Client: What is the starting design, and how does it sit?

Consultant: It is a nanobody against the regulatory protein RecX from Gammaproteobacteria.

Target: MLELPENYKAIKEACLQYLIRREHSQQELLQKVSAKGFIKQDIIYVIAELIEQGLQSDARFAESYARSRVHKGFGPLRIQAELQQRGVSDCQFNSAVEDIAGSWQALLEQVYSKKYGNEAALDIKEKLKRSRFLQQRGFPNDMVHQLFKQRSL

Starting nanobody: QVQLQESGGGTVQPGGSLKLSCSAAPETDIRKYFFGWFRQAPGQEREFVAGIVPSDGSTYYADSVKGRFTISRDNAMNAVYLQMNSVKAEDTAVYYCAAFYIGYSGPGGERYEYWGQGTQVTVSS

In silico complex, binder last:
Amino acid sequence: MLELPENYKAIKEACLQYLIRREHSQQELLQKVSAKGFIKQDIIYVIAELIEQGLQSDARFAESYARSRVHKGFGPLRIQAELQQRGVSDCQFNSAVEDIAGSWQALLEQVYSKKYGNEAALDIKEKLKRSRFLQQRGFPNDMVHQLFKQRSL
Amino acid sequence: QVQLQESGGGTVQPGGSLKLSCSAAPETDIRKYFFGWFRQAPGQEREFVAGIVPSDGSTYYADSVKGRFTISRDNAMNAVYLQMNSVKAEDTAVYYCAAFYIGYSGPGGERYEYWGQGTQVTVSS
């Protein structure tokens, strides 16, 4: 506990190289710094110290990541899946959409209007195509169906 | 609230040297902030050049400037510098000083909260 890993300074510098450019999850840092040839247990020790110092936070990573993805028009299911792939599954990110669009429903409306406009009366093939696009963007099926219902589509 | 002012821009010959300064207001403790230098050439996206960490002053560089540029911090002058050596034509850009306090996350997920107005560097023969 009192003794630092032998490569402490080098590992910390490697972690901070990533963190100075953007937030990173613990899993991202572990994977990237391991690829430089450092021992995982030593990296975990350094990351724990960075967390205590406030230099790394999975919660801040999730918020920052979600804000970037919301700006690009991605829905909650896709953002959650992408965060899980980066080792973050228990962090809330709804504040990102609240600050940017007001709600997930509002974001969905903006994405739809920007891509398709306000065209009325769609045939079934076009409705299915548009539904598939919005679901691939990560919007839940029930939200997409509610959008179509509210727009008389 | 951090106010940043860049200075030291100008015209320099290829292979020459130039030193940029980023001054913060005296009440701002620059040791508490991450600082970065960024640059933007006409028609290109803004790109990271160099950064310095608040705690131990460790420095980081874009590959395109490693070995040629040095970022440093002068706590007594409350300033951050970018020493540019062996400059090339591709270094021509507006250079921006930027800073953030730990925990900042901008509306689009931006890392840096405070930006200077920029200083022009032109490398020409």

Numbering runs sequentially along each chain, not by an antibody scheme. Every structure and outcome here comes from computation rather than measurement, and real binding may differ.

The nanobody covers target helices and adjoining loops. Its Phe34 in CDR1 rests on target Ile20 and Leu55, and its Tyr60 in CDR2 lies along target Glu13, Leu16, Gln17 and Ile20. From CDR3, Arg111 forms a salt bridge with target Glu23.

Client: What do the mutations V53L and Y104S do?

Consultant: Val53 in CDR2 grazes target Ile20, and Tyr104 in CDR3 grazes target Glu23. Predicted binding is essentially unchanged, so the start remains the parent, the best design so far. Leu53 brushes target Leu16 and Ile20, and Ser104 target Arg60, probably too lightly to matter.

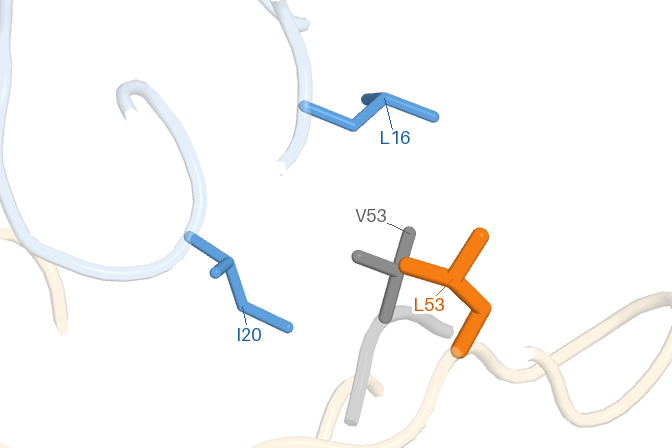
V53L near target Leu16 and Ile20, with the old side chain gray, the new one orange and target residues blue. Here and below, any dashes link polar atoms that lie close in one sampled model; some don't hold up in repeat predictions, and the text doesn't count them.

Client: And G106S with G108S?

Consultant: Both CDR3 glycines skim target Arg67, and Gly108 also Ser68 and His71. Predicted binding is reduced, with no reliable placement. The loop may need glycine's flexibility.

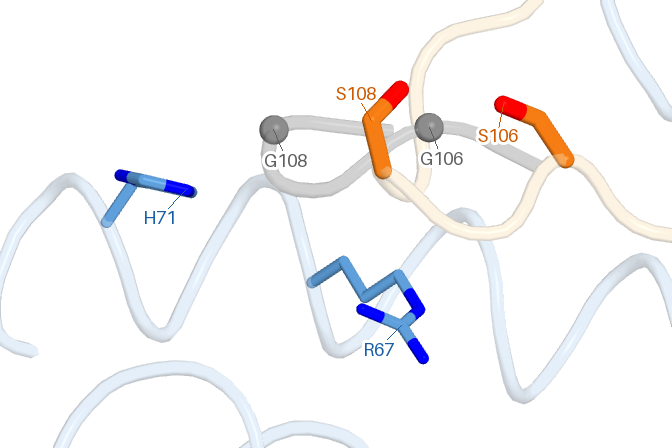
G106S and G108S overlaid on the parent's pose, near target Arg67 and His71.

Client: What about V53L with E113W?

Consultant: Val53 grazes target Ile20, while Glu113 in CDR3 has no steady contact. Predicted binding is improved, and this variant becomes the parent. The pose shifts: Leu53 packs against target Gln53 and Leu55, while Trp113 covers target Ile20 and hydrogen-bonds to its backbone, a bond binder Tyr112 loses. Burying this greasy patch plausibly helps, though neither mutation is tested alone.

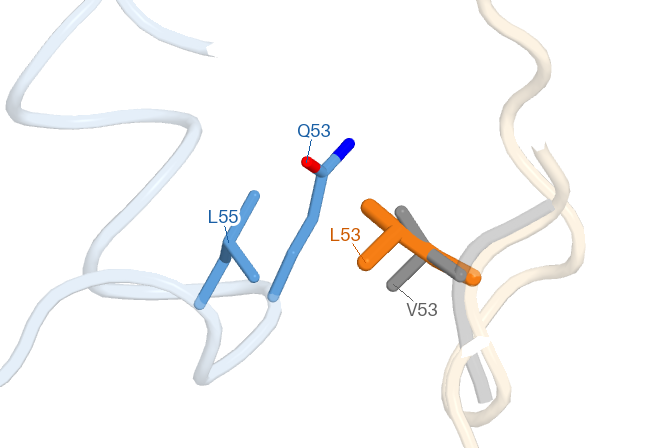
V53L beside target Gln53 and Leu55, with the old binder overlaid on the new pose.

Client: How do S105R and G109P fare?

Consultant: In CDR3, Ser105 hydrogen-bonds to target Glu23 and Arg67, and Gly109 makes a backbone-to-backbone bond with that glutamate. The predicted loss is large, and no clear pose emerges. Proline has no backbone NH to donate, and arginine may be repelled by target Arg67.

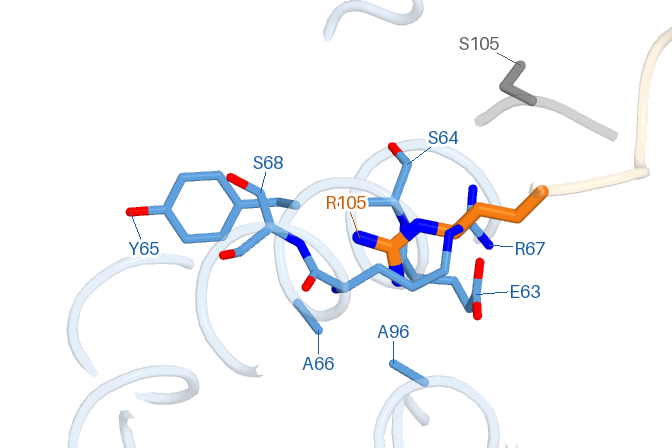
S105R overlaid on the parent's pose, near target Glu63, Ser64 and Arg67.

Client: What of L53Y with G109I?

Consultant: Leu53 rests on target Gln53 and Leu55, and Gly109 bonds to target Glu23. This is expected to hurt badly, leaving the pose uncertain. Branched isoleucine may not fit where the backbone comes so close.

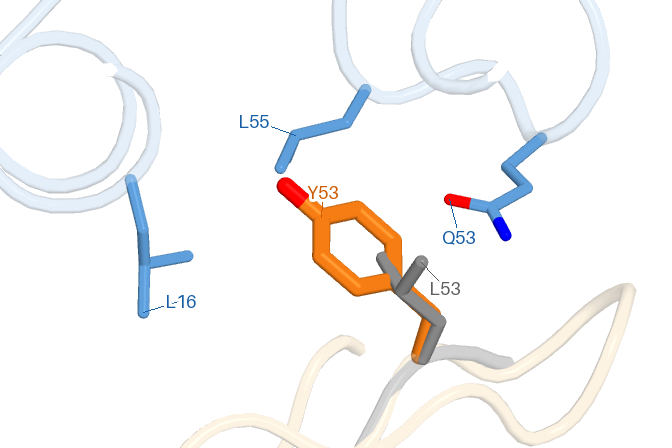
L53Y overlaid on the parent's pose, near target Leu16, Gln53 and Leu55.

Client: And F34Y with D56M?

Consultant: Phe34 now sits on target Leu16 and Ile20, while Asp56 in CDR2 just reaches target Gln53. Predicted binding is sharply reduced, without a dependable pose. Tyrosine's hydroxyl may suit those nonpolar neighbors poorly.

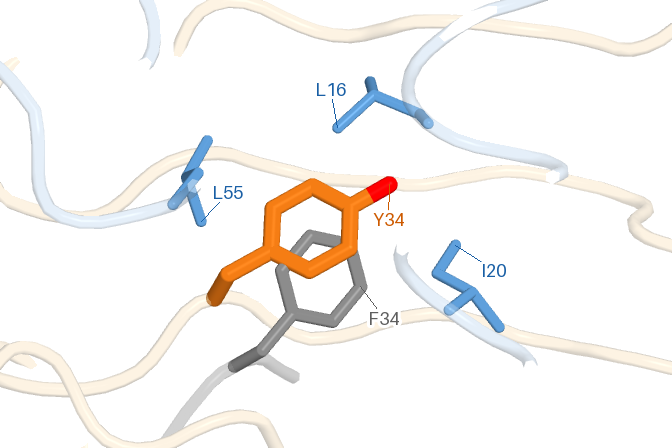
F34Y near target Leu16, Ile20 and Leu55.

Client: What happens with G109F and E110Y?

Consultant: Gly109 holds target Glu23, and neighboring Glu110 brushes target Arg21 and Arg22. There is a large predicted loss, and the binder finds no settled position. The rings may crowd the loop, which also loses an acid near those arginines.

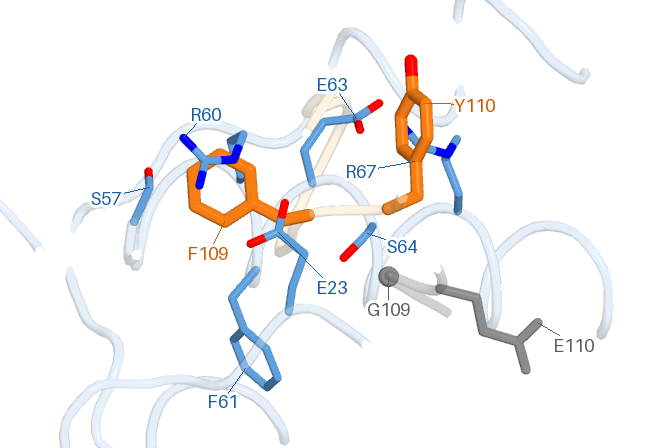
G109F and E110Y overlaid on the parent's pose, near target Glu23, Arg60 and Ser64.

Client: How about I102R and Y104I?

Consultant: In CDR3, Ile102 packs against target Leu55 and Tyr104 against target Arg67. Predicted binding is greatly reduced. Arg102 bonds to the backbone of target Gln53 but leaves Leu55, and Ile104 makes no lasting contact. The new bond apparently cannot repay the lost packing.

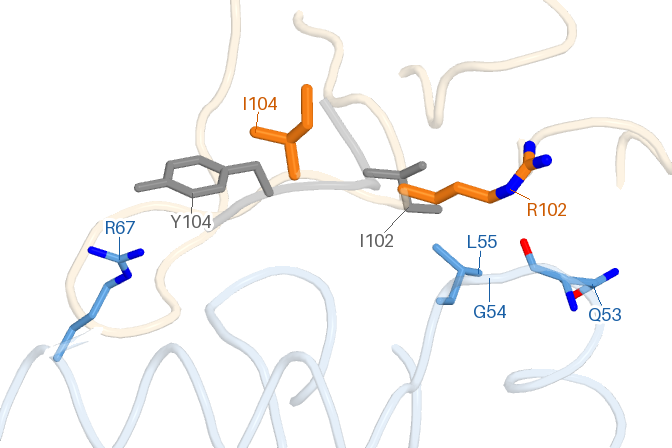
I102R and Y104I with target Gln53, Gly54, Leu55 and Arg67.

Client: And F34T with G103D?

Consultant: Phe34 covers target Leu16 and Ile20, and Gly103 in CDR3 skims target Arg60. The pair is expected to hurt severely, and placement becomes unreliable. Small, polar threonine probably cannot replace the ring, whatever aspartate might offer the arginine.

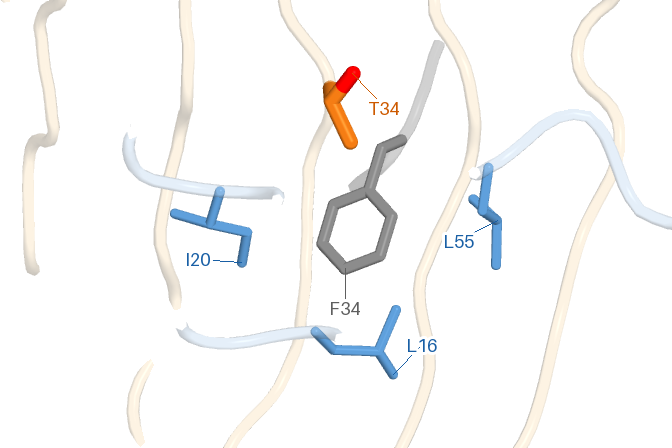
F34T near target Leu16, Ile20 and Leu55.

Client: What about F34V with G109N?

Consultant: These alter the ring on target Leu16 and Ile20 and the glycine bonded to target Glu23. A heavy predicted loss follows, with no trustworthy pose. Valine is nonpolar but perhaps too short, though either mutation could be responsible.

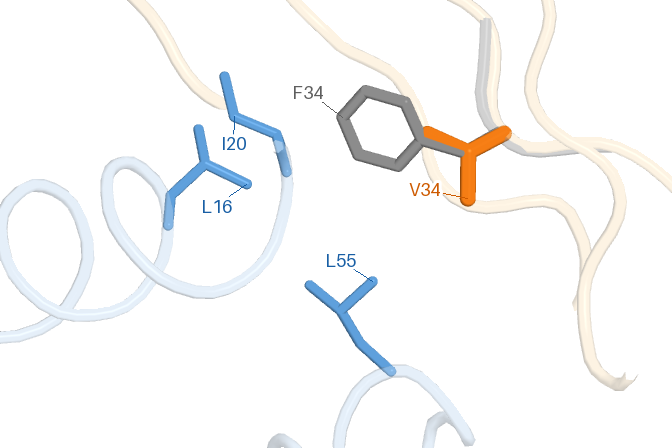
F34V overlaid on the parent's pose, near target Leu16, Ile20 and Leu55.

Client: And G106Y with G109S?

Consultant: Gly106 lightly touches target Ser64 and Arg67, and Gly109 bonds to target Glu23. Predicted binding is much reduced and the pose unresolved. Every Gly109 replacement so far, even serine, accompanies a large loss, suggesting no room for a side chain, although each comes with another mutation.

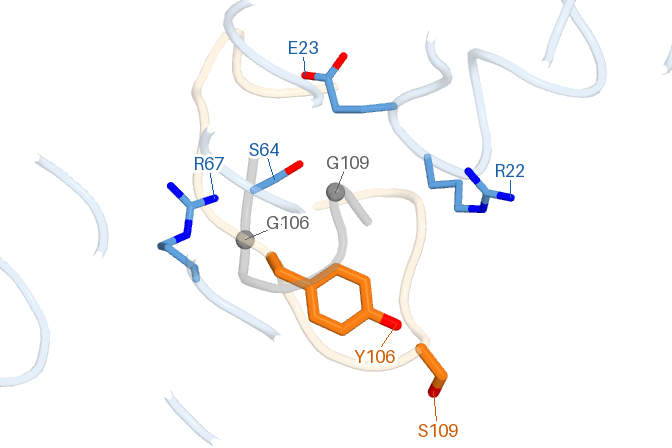
G106Y and G109S overlaid on the parent's pose, near target Glu23, Ser64 and Arg67.

Client: What do F100I and S105I do?

Consultant: Phe100 in CDR3 leans on target Ile20, and Ser105 bonds to target Glu23. The result is a predicted loss. The pose moves, Ile100 loses contact, and Ile105 lies against target Arg60, Glu63 and Ser64. That packing seems a poor trade for the ring and the hydroxyl's bond.

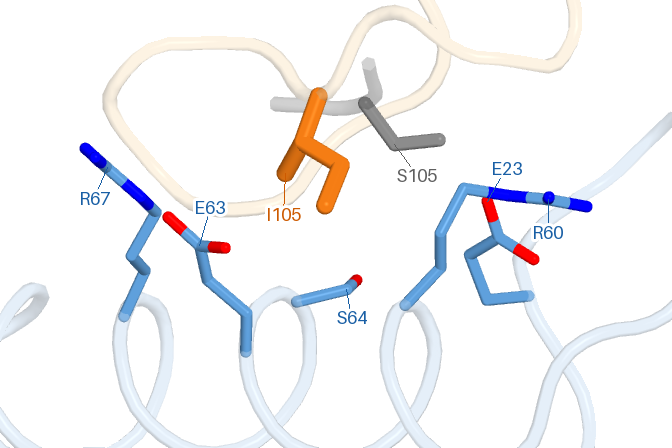
S105I with target Glu23, Arg60, Glu63, Ser64 and Arg67.

Client: How about G103P and P107R?

Consultant: Gly103 skims target Arg60, and Pro107 in CDR3 rests on target His71. Predicted binding is reduced drastically, with no convincing placement. Moving a proline may reshape the loop, and arginine adds positive charge near target Arg67.

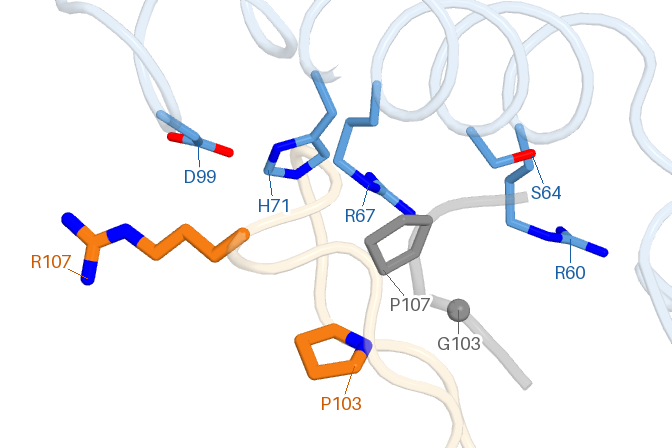
G103P and P107R overlaid on the parent's pose, near target Arg60, Arg67 and His71.

Client: And F100Y with G106K?

Consultant: Phe100 packs against target Ile20, while Gly106 brushes target Ser64 and Arg67. This is expected to hurt. Tyr100 only grazes target Leu19 and Ile20, Lys106 only grazes target Ser64, and binder Phe34 leaves target Leu16. Looser nonpolar packing is a likely cause.

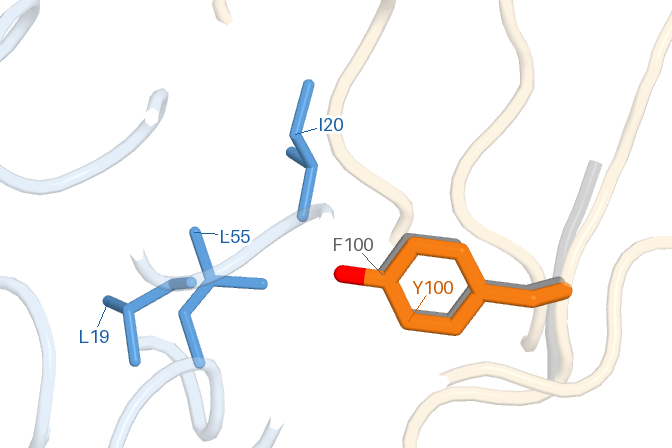
F100Y near target Leu19, Ile20 and Leu55.

Client: What about L53I and I102P?

Consultant: Both original residues touch target Leu55, Leu53 also meets target Gln53, and Ile102's backbone bonds to target Arg60. Predicted binding holds about level, so the parent stays. The replacements keep those contacts, and Ile53 adds target Leu16. Compact nonpolar side chains appear interchangeable here.

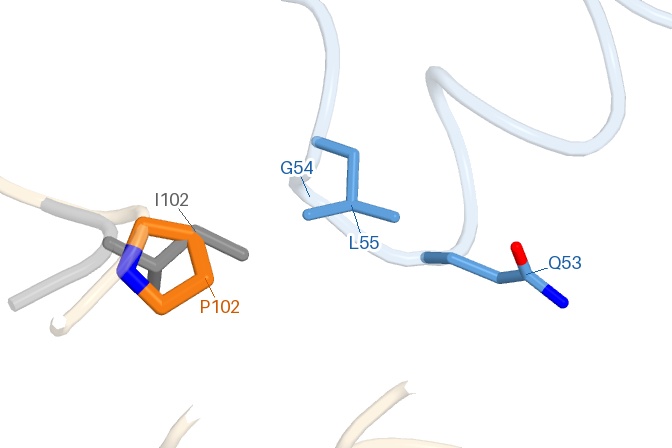
I102P near target Gln53, Gly54 and Leu55.

Client: And F34Y with Y60K?

Consultant: Phe34 covers target Leu16 and Ile20. Binder Tyr60 lies on target Lys12, Leu16 and Leu50 and hydrogen-bonds to target Gln53. The predicted loss is steep, with no firm pose. Lysine removes a broad ring and may repel target Lys12, though F34Y could also contribute.

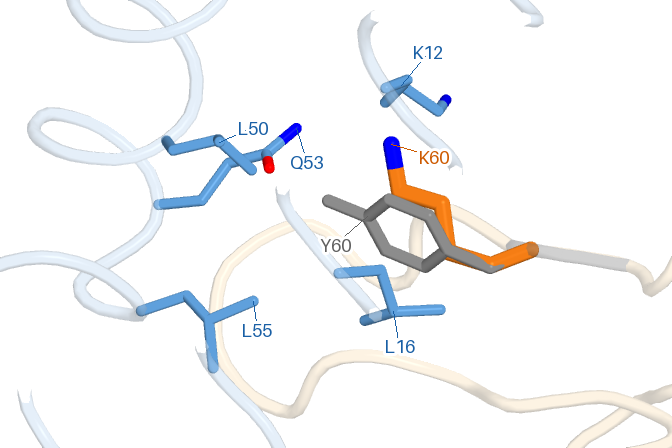
Y60K overlaid on the parent's pose, near target Lys12, Leu16, Leu50 and Gln53.

Client: What do Y101E and Y112E do?

Consultant: Neither CDR3 tyrosine steadily touches the target in the parent. There is a predicted gain, making this variant the new parent. The glutamates make no steady contact either, so direct contacts don't explain it. Elsewhere, binder Asp56 and Ser58 gain bonds to target Lys12, while Leu53 loosens from target Gln53. Added negative charge may suit the site's arginines at a distance.

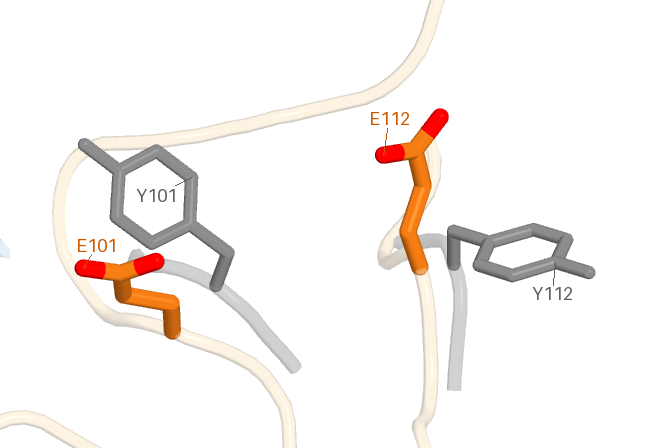
Y101E and Y112E, with no target residue close enough to draw.

Client: And L53W with S58Y?

Consultant: Leu53 now just brushes target Gln53, and Ser58 in CDR2 hydrogen-bonds to target Lys12. Predicted binding is reduced. Trp53 spreads across target Leu16, Leu19, Ile20 and Leu55, and Tyr58 packs against target Lys12 and Leu16. But the pose shifts, and the bond to Lys12 disappears along with binder Ser105's bond to target Glu23. The extra bulk probably displaces useful contacts.

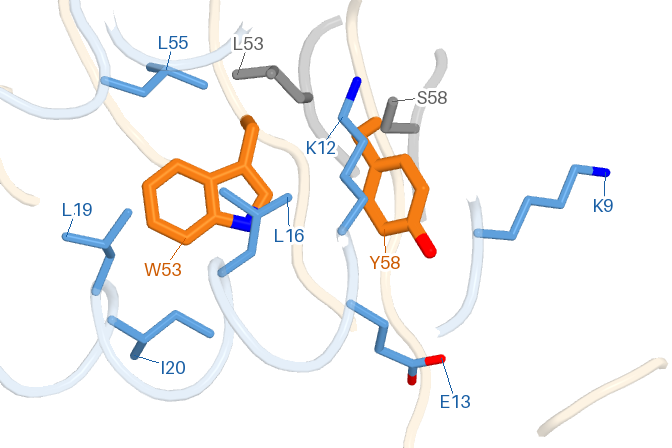
L53W and S58Y with target Lys12, Leu16, Leu19, Ile20 and Leu55.

Client: Which design is best overall?

Consultant: The one carrying V53L, Y101E, Y112E and E113W. Its predicted binding is greatly improved over the start, and its interface is modelled with confidence, although none of those residues is among its main contacts.

Final nanobody: QVQLQESGGGTVQPGGSLKLSCSAAPETDIRKYFFGWFRQAPGQEREFVAGILPSDGSTYYADSVKGRFTISRDNAMNAVYLQMNSVKAEDTAVYYCAAFEIGYSGPGGEREWYWGQGTQVTVSS

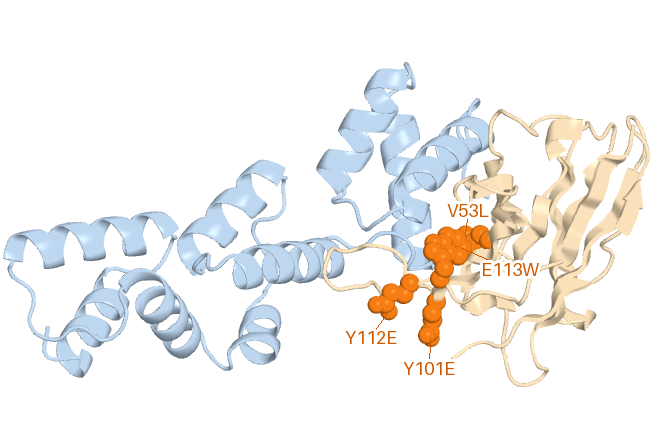
The final complex, target pale blue and binder pale orange, with side chains that differ from the start as orange spheres.

Client: So what does this target want from a binder?

Consultant: The predictions favor nonpolar cover over target Leu16, Ile20 and Leu55, supplied by binder Phe34, Phe48, Tyr60, Phe100 and a compact residue such as isoleucine or proline at 102. Around that patch they favor polar partners: binder Asp56 and Ser58 for target Lys12, and binder Ser105, Arg111 and the Gly109 backbone for target Glu23. They also favor Trp113, glutamates at 101 and 112, and a medium-sized aliphatic residue at 53.

They disfavor replacing the CDR3 glycines, shrinking or adding hydroxyls to the phenylalanines at 34 and 100, placing a large ring at 53, and adding positive charge near the target's basic residues. Because the mutations come in pairs, each single-position preference remains an inference.